# Side-chain recognition between a minibinder and UPF0598 protein F59C6.12

The target is UPF0598 protein F59C6.12, from Rhabditomorpha.

Target sequence: MILTFARSLYTQGQYNGKIREYFYYVSHNGFLFLDDSRMKNFTAAYKDIQFLNFFYRKIKENKTGRYEDTFPWVSLCGIERNFLRCDDTPLVYTELDSTEKELRIGQSTIYHSFQPSSLSMNSSGRVYHKCPIGGKALVADKLTDKLYRRFRFDDDGVPVGFQCGEQIIELKK

Starting binder sequence: MTKEEKIEFAFEKLKKNFSDLFPNATDEKFREGAKELVEKGVSFEFPKNHNDRIALYGILYKLEQ

Predicted complex (target, then binder):
């Protein structure tokens, strides 16, 4: 079978006119990789704070006309288009700070405000929080494990509340 | 090419490719970035490996600050 995406085969750093094109992947754990990395483990992940902060701040929906079916997101950095695909969401919340005011994005030092009423859980047990990119973002498994006992469920197993101190915050629908 | 010639080439490439993102960055900041790239041996035309990408984006981050 000839893959339709054969026309979307790529070389890291290829040119389309003046534009240089790169291709990335974000895992459900919030690690960023070159998309063609053979091993998607901690060693292969980007960890440099300056790189990650710059990269993540520039992510938007891919409306460039190139690779949109396979890379729905792009980080636009001057003449560089960094196409991005992901396991779930392009931004992944990995940590909640000790004051419970902010959620960390991936391995960066970019934080978003924690809004517990925007927490949700899908049928497979993945947890999400509202996000300006994509409407919602995945909460990584390690953080989900820390938060899970604070969820309150109705009789049908649907999450309806989240405990914040002595208060139960109602989850938005 | 001499080191100084490499720096001037990298400086011109940085400004051409990225100056619109950083309206407040001075030529001196771009030249500092160019010097760093040359000293690290980063190929400005094909910075595709992990470390070259980090070096370039570190410069872009500093230019934004």
């Amino acid at each position: 079978m000839i893959l339709t995406f054969a026309r979307s085969l790529y070389t890291q750093g290829q040119y389309n006119g003046k534009i240089r094109e790169y291709f990335y992947y974000v895992s459900h754990n919030g690690f960023l990789f070159l998309d063609d990395s053979r091993m998607k483990n901690f060693t292969a992940a980007y960890k440099d704070i300056q790189f990650l902060n710059f990269f993540y701040r520039k992510i938007k929906e891919n409306k460039t006309g190139r690779y949109e079916d396979t890379f729905p997101w792009v980080s636009l950095c001057g003449i560089e288009r960094n196409f991005l695909r992901c396991d779930d969401t392009p931004l992944v919340y990995t940590e909640l700070d000790s004051t419970e005011k902010e959620l960390r994005i991936g391995q960066s030092t970019i934080y978003h405000s924690f809004q517990p009423s925007s927490l949700s859980m899908n049928s497979s047990g993945r947890v999400y929080h509202k996000c300006p990119i994509g409407g919602k973002a995945l909460v990584a498994d390690k953080l989900t494990d820390k938060l899970y006992r604070r969820f309150r469920f109705d009789d049908d197993g649907v999450p309806v509340g989240f405990q914040c101190g002595e208060q139960i915050i109602e989850l938005k629908k | 090419m001499t080191k100084e010639e490499k720096i001037e080439f990298a400086f011109e490439k940085l400004k051409k490719n990225f100056s619109d993102l950083f309206p407040n960055a001075t030529d001196e900041k771009f030249r500092e970035g160019a010097k760093e790239l040359v000293e690290k041996g980063v190929s400005f035309e094909f910075p595709k490996n992990h470390n070259d990408r980090i070096a370039l984006y570190g410069i872009l981050y500093k230019l934004e600050q």

All structures and binding outcomes here are computed predictions, and none is an experimental measurement.

## Round 1: Y57S

The Y57S mutant is classified as strongly affinity-reducing in the prediction, so the starting design remains the incumbent. Tyr57, in the binder's third helix, lies against target Phe51, Phe54, Cys77 and Glu80 and hydrogen-bonds to Glu80 and Asn82. With serine, the binder cannot be placed reliably. Serine keeps a hydroxyl, but probably lacks the reach and surface to serve these partners.

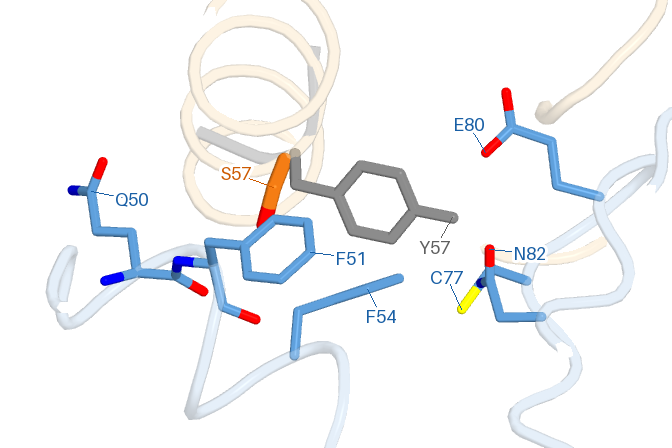
Y57S overlaid on the earlier pose, with the old side chain gray, the new one orange, and target Gln50, Phe51, Phe54, Cys77, Glu80 and Asn82 blue. Here and below, any dashes link polar atoms that lie close in one sampled model; the discussion ignores those that don't recur across predictions.

## Round 2: H50E

With H50E in place, the target is predicted to be engaged better than by the incumbent, and the mutation is kept. Histidine and glutamate both rest against target Tyr46 from helix 3. Elsewhere, binder Lys16 comes near target Lys18, a normally unfavorable pairing, so the contacts do not explain the gain.

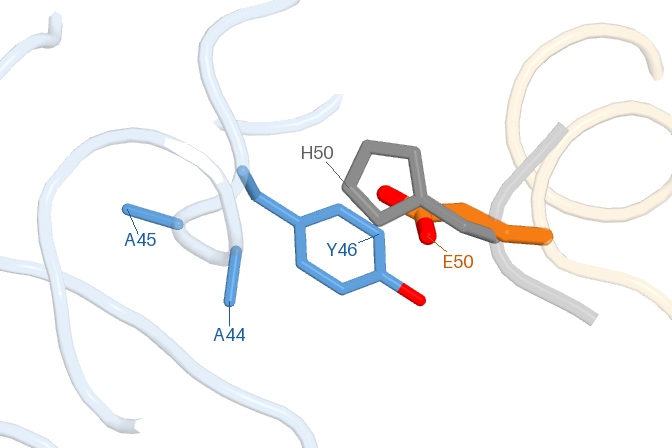
H50E beside target Ala44, Ala45 and Tyr46.

## Round 3: R53W and Y57V

All told, the R53W/Y57V variant is predicted to bind far more weakly, and it is set aside. In helix 3, binder Arg53 forms a salt bridge with target Glu80 and hydrogen-bonds to Tyr22, Tyr24 and Asn82. The variant has no dependable binding mode. Tryptophan lacks the charge and valine lacks Tyr57's ring and hydroxyl, so either could be responsible.

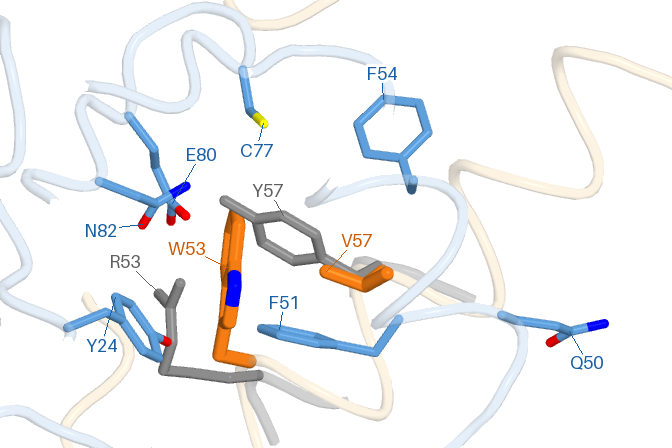
R53W and Y57V overlaid on the earlier pose, with target Tyr24, Phe51, Phe54, Glu80 and Asn82 among the residues drawn.

## Round 4: E45D

For the E45D variant, predicted affinity rises relative to the incumbent, and Asp45 is carried forward. This binder loop residue hydrogen-bonds through its backbone to target Tyr15 and Arg20 before and after the mutation. Charge and contacts are unchanged, leaving the benefit of the shorter side chain unexplained.

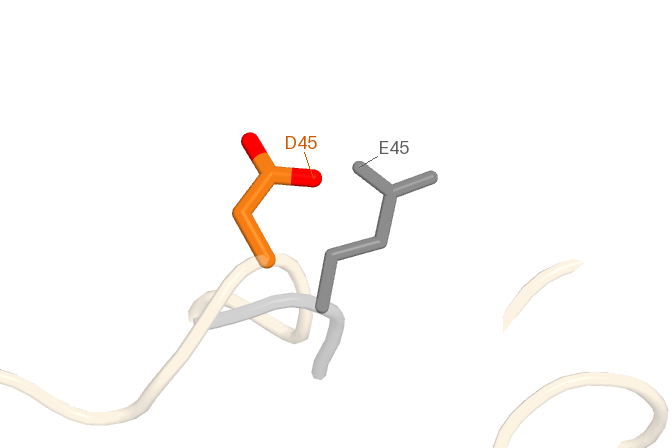
E45D, with no target residue near enough to be drawn.

## Round 5: E50D and Y61F

The E50D/Y61F mutant is computed to be strongly affinity-reducing, and neither helix 3 mutation is kept. Binder Asp50 stays against target Tyr46 and adds a hydrogen bond to it. Binder Tyr61 touches target Gln50, Asn53 and Phe54, whereas Phe61 retains only Gln50, and binder Phe18 also parts from target Ile79. The lost packing may outweigh the new bond, but neither mutation is tested alone.

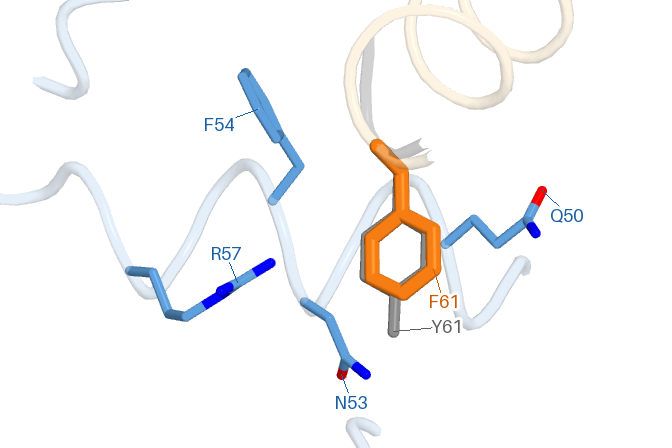
Y61F beside target Gln50, Asn53, Phe54 and Arg57.

## Round 6: Y57E and L60N

With Y57E and L60N in place, modelled engagement is far worse than the incumbent's, and the pair is dropped. Binder Tyr57 and Leu60, about a helical turn apart, both lean on target Phe54. Their replacements yield no trustworthy complex, plausibly because a carboxylate and an amide make poor partners for an aromatic surface. Binder Glu57 might also repel target Glu80.

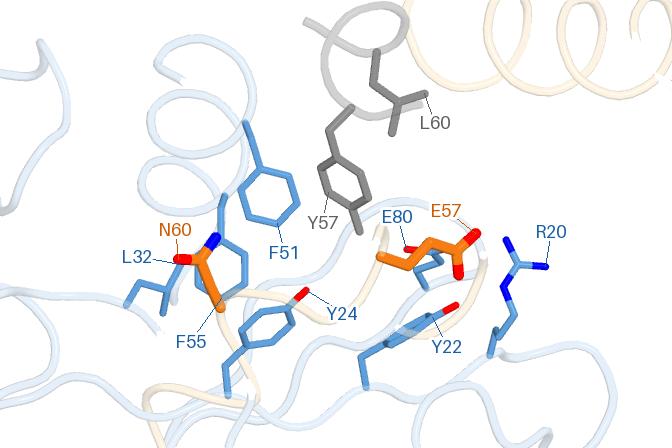
Y57E and L60N overlaid on the earlier pose, with target Arg20, Tyr22, Tyr24, Leu32, Phe51, Phe55 and Glu80.

## Round 7: Y57F and L60S

All told, the Y57F/L60S variant is expected to bind much more weakly, and the incumbent stands. The variant's position on the target is uncertain. Binder Phe57 keeps the ring but lacks the hydroxyl for bonding to target Glu80 and Asn82, while binder Ser60 offers little surface to target Phe54. Either loss could matter, and this round cannot separate them.

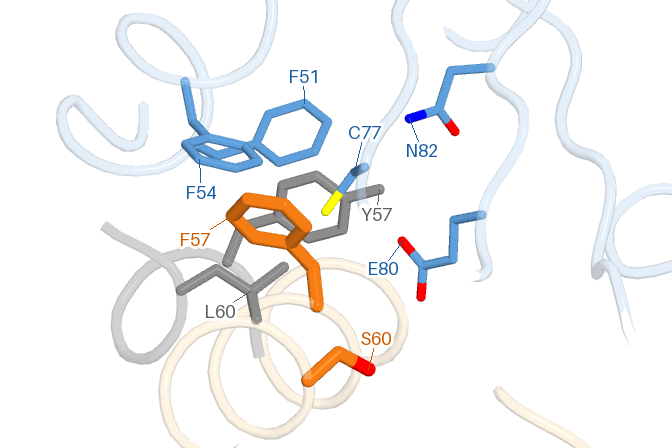
Y57F and L60S with target Phe51, Phe54, Cys77, Glu80 and Asn82.

## Round 8: G58L

For the G58L variant, computed affinity falls far below the incumbent's, so glycine stays. Binder Gly58, in helix 3, only grazes target Gln50, yet leucine here leaves no well-defined complex. A likely reason is that the helix passes too close to the target to accommodate a bulky side chain.

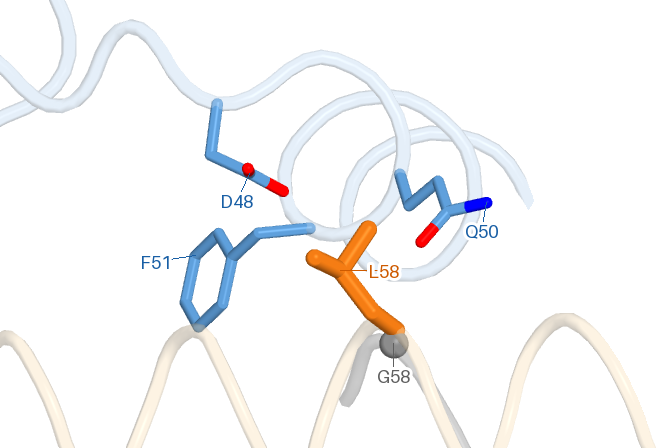
G58L overlaid on the earlier pose, with target Asp48, Gln50 and Phe51.

## Round 9: F22L and I59V

The F22L/I59V mutant is predicted to be affinity-enhancing and becomes the incumbent. In a binder loop, Leu22 meets target Phe54 as Phe22 does, while position 59 in helix 3 makes no lasting target contact with either side chain.

Binder Leu21 gains contact with target Lys58 and loses Gly78. Backbone hydrogen bonds from binder Asn17 to target Ile79 and from binder Pro47 to target Tyr22 disappear. The smaller side chains may let the binder settle more comfortably, but neither mutation can take the credit alone.

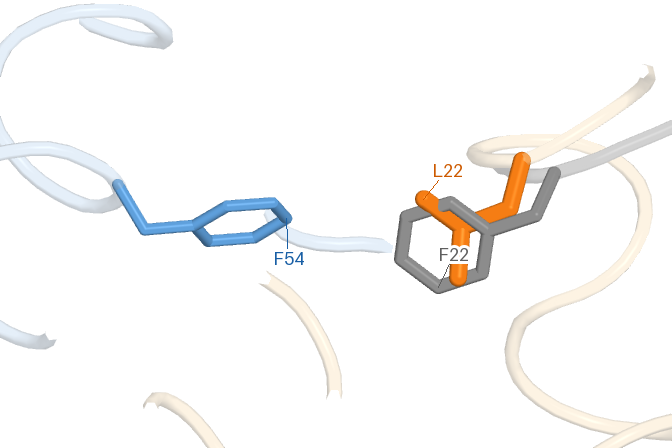
F22L beside target Phe54.

## Round 10: Y57H

With Y57H in place, the target is predicted to be engaged far less well than by the incumbent, and tyrosine is retained. Binder His57 still touches target Phe51 and Cys77 and hydrogen-bonds to Glu80, but gives up packing against Phe54 and Glu80 and the bond to Asn82. The smaller ring apparently cannot span the site. New contacts from binder Glu50 to target Leu34 and Tyr46 do not compensate, nor does the separation of binder Lys16 from target Lys18.

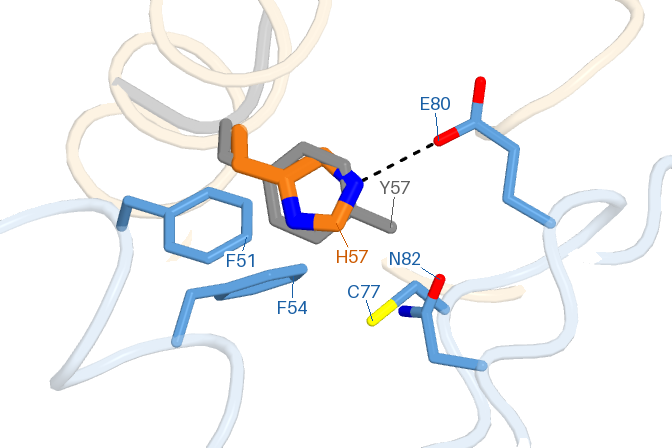
Y57H with target Phe51, Phe54, Cys77, Glu80 and Asn82.

## Round 11: Y57G

All told, the Y57G variant binds far more weakly in the prediction and is discarded. Of the tyrosine's network, only a glancing contact with target Phe54 remains. The binder shifts, and its Leu21 leaves target Phe54 and Lys58, suggesting that Tyr57 also holds other parts of the interface in register.

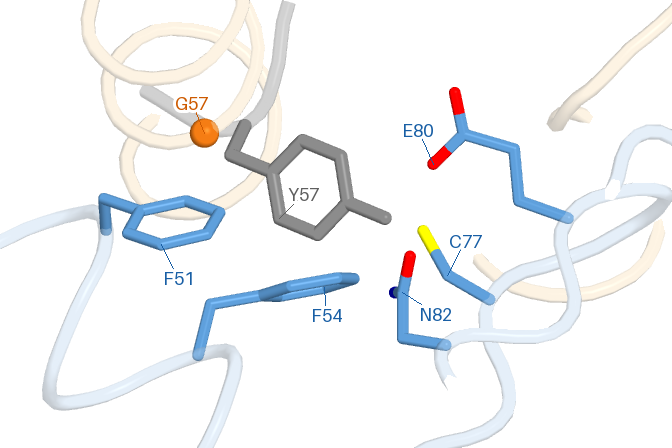
Y57G with target Phe51, Phe54, Cys77, Glu80 and Asn82.

## Round 12: N24E

For the N24E variant, predicted affinity stays about level with the incumbent's, and the mutation is not adopted. Neither asparagine nor glutamate at this binder loop position touches the target consistently, which probably explains the tolerance. Binder Leu21 regains contact with target Gly78 without evident benefit.

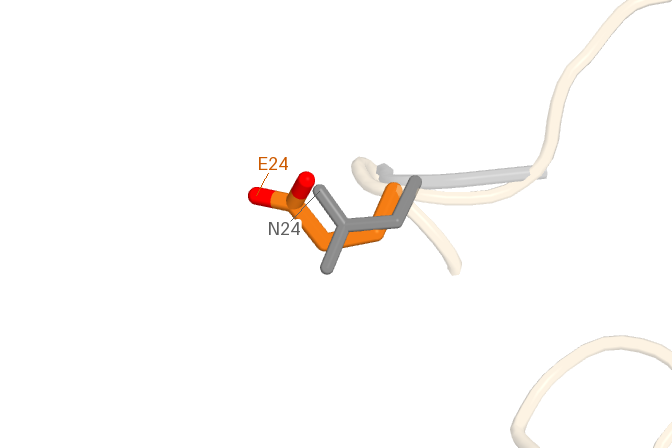
N24E, with no target residue near enough to be drawn.

## Round 13: R53I

The R53I mutant is modelled as strongly affinity-reducing, so arginine stays. Binder Ile53 keeps contact with target Tyr22 and adds Phe51, but forfeits the salt bridge to Glu80 and the hydrogen bonds to Tyr24 and Asn82. Binder Tyr57 also loses its bond to target Glu80, and binder Ile54 leaves target Phe51.

Binder Phe18 and Leu56 now press against target Glu80. Covering a carboxylate with nonpolar groups while removing its polar partners is generally costly, and may be so here.

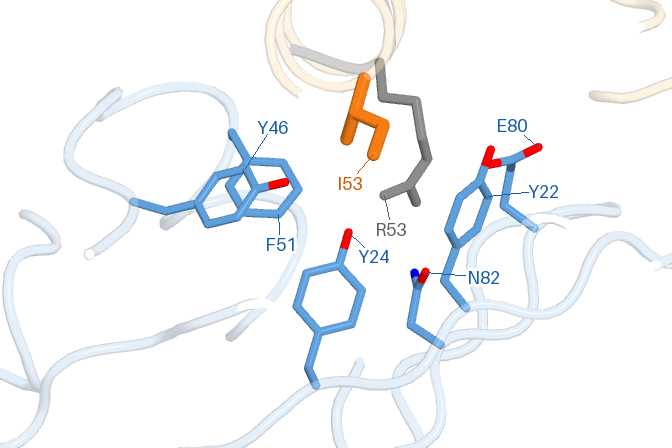
R53I with target Tyr22, Tyr24, Tyr46, Phe51, Glu80 and Asn82.

## Round 14: L60N

With L60N in place, predicted engagement is far poorer than the incumbent's, and leucine is retained. Binder Asn60 still touches target Phe54, but binder Leu21 and Glu64 lose contact with that ring, and Leu21 also leaves target Lys58. Leu60 seems to organize a nonpolar cluster that a polar amide cannot sustain.

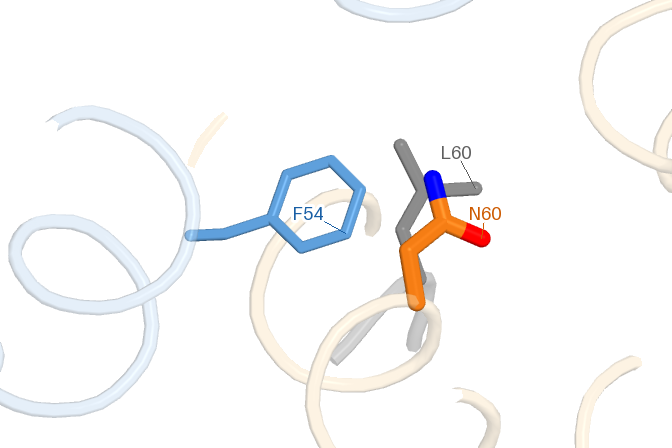
L60N beside target Phe54.

## Round 15: K62R

All told, the K62R variant is predicted to bind about as well as the incumbent, which keeps its place. In helix 3, binder Lys62 only brushes target Gln50, whereas Arg62 lies against it and forms a hydrogen bond. Binder Pro47 gains contact with target Arg20, and binder Arg53 a hydrogen bond to target Tyr22. These additions may merely repay the cost of shedding water and immobilizing side chains.

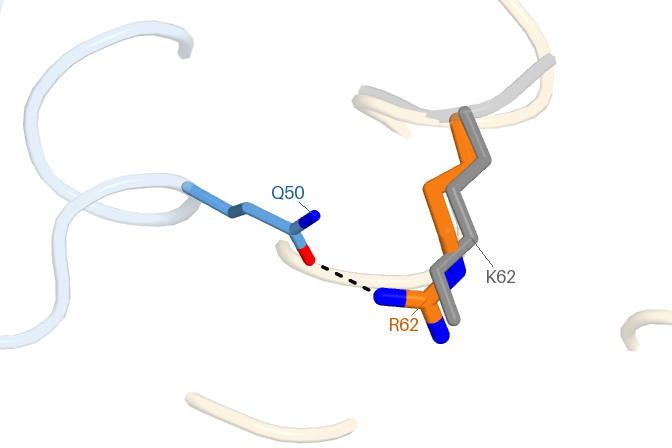
K62R beside target Gln50.

## Round 16: G58L

For the G58L variant, now built on the incumbent carrying F22L and I59V, computed affinity again falls steeply, and the mutation is rejected. Binder Gly58 makes only marginal contact with target Gln50, and leucine once more prevents a reliable placement. The same result in both backgrounds supports the inference of local crowding.

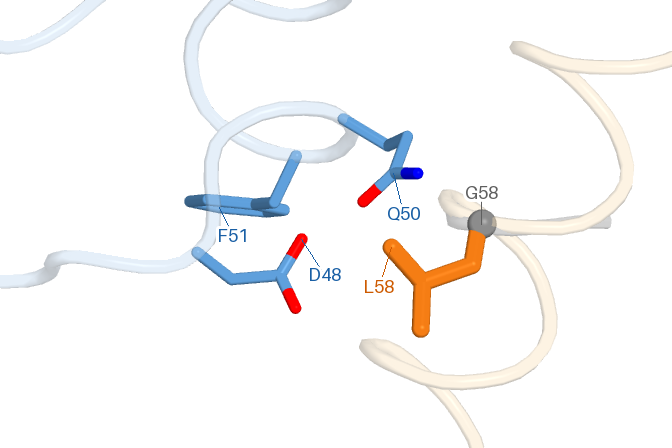
G58L overlaid on the earlier pose, with target Asp48, Gln50 and Phe51.

## The resulting design

The best design is the incumbent from round 9, which carries F22L, E45D, H50E and I59V. It is predicted to bind far better than the starting design, and its interface is modelled with confidence.

Final sequence: MTKEEKIEFAFEKLKKNFSDLLPNATDEKFREGAKELVEKGVSFDFPKNENDRIALYGVLYKLEQ

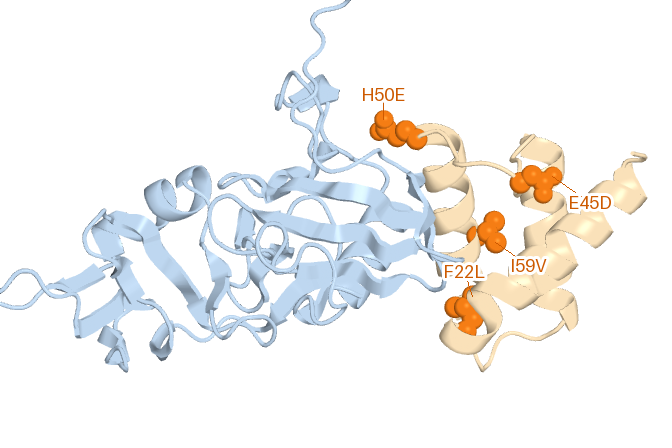
The whole final complex, with the target pale blue, the binder pale orange, and side chains that differ from the start as orange spheres.

## What this target wants from a binder

The predictions favor an interface carried by the binder's third helix. Position 57 calls for tyrosine, which combines packing against target Phe51, Phe54 and Cys77 with hydrogen bonds to Glu80 and Asn82. Position 53 calls for arginine, which pairs with target Glu80 and bonds to Tyr24 and Asn82. Around target Phe54, the favored arrangement is leucine at binder positions 21, 22 and 60, accompanied by Tyr61 and by Glu64, which also forms a salt bridge with target Lys58. Binder Asp45 and Glu50 are preferred for reasons the contacts do not reveal.

The predictions disfavor smaller residues at binder position 57, a nonpolar replacement at 53, a polar one at 60 and bulk at 58, as well as E50D combined with Y61F. The mutations tried at positions 24 and 62 make little difference, even where they add contacts.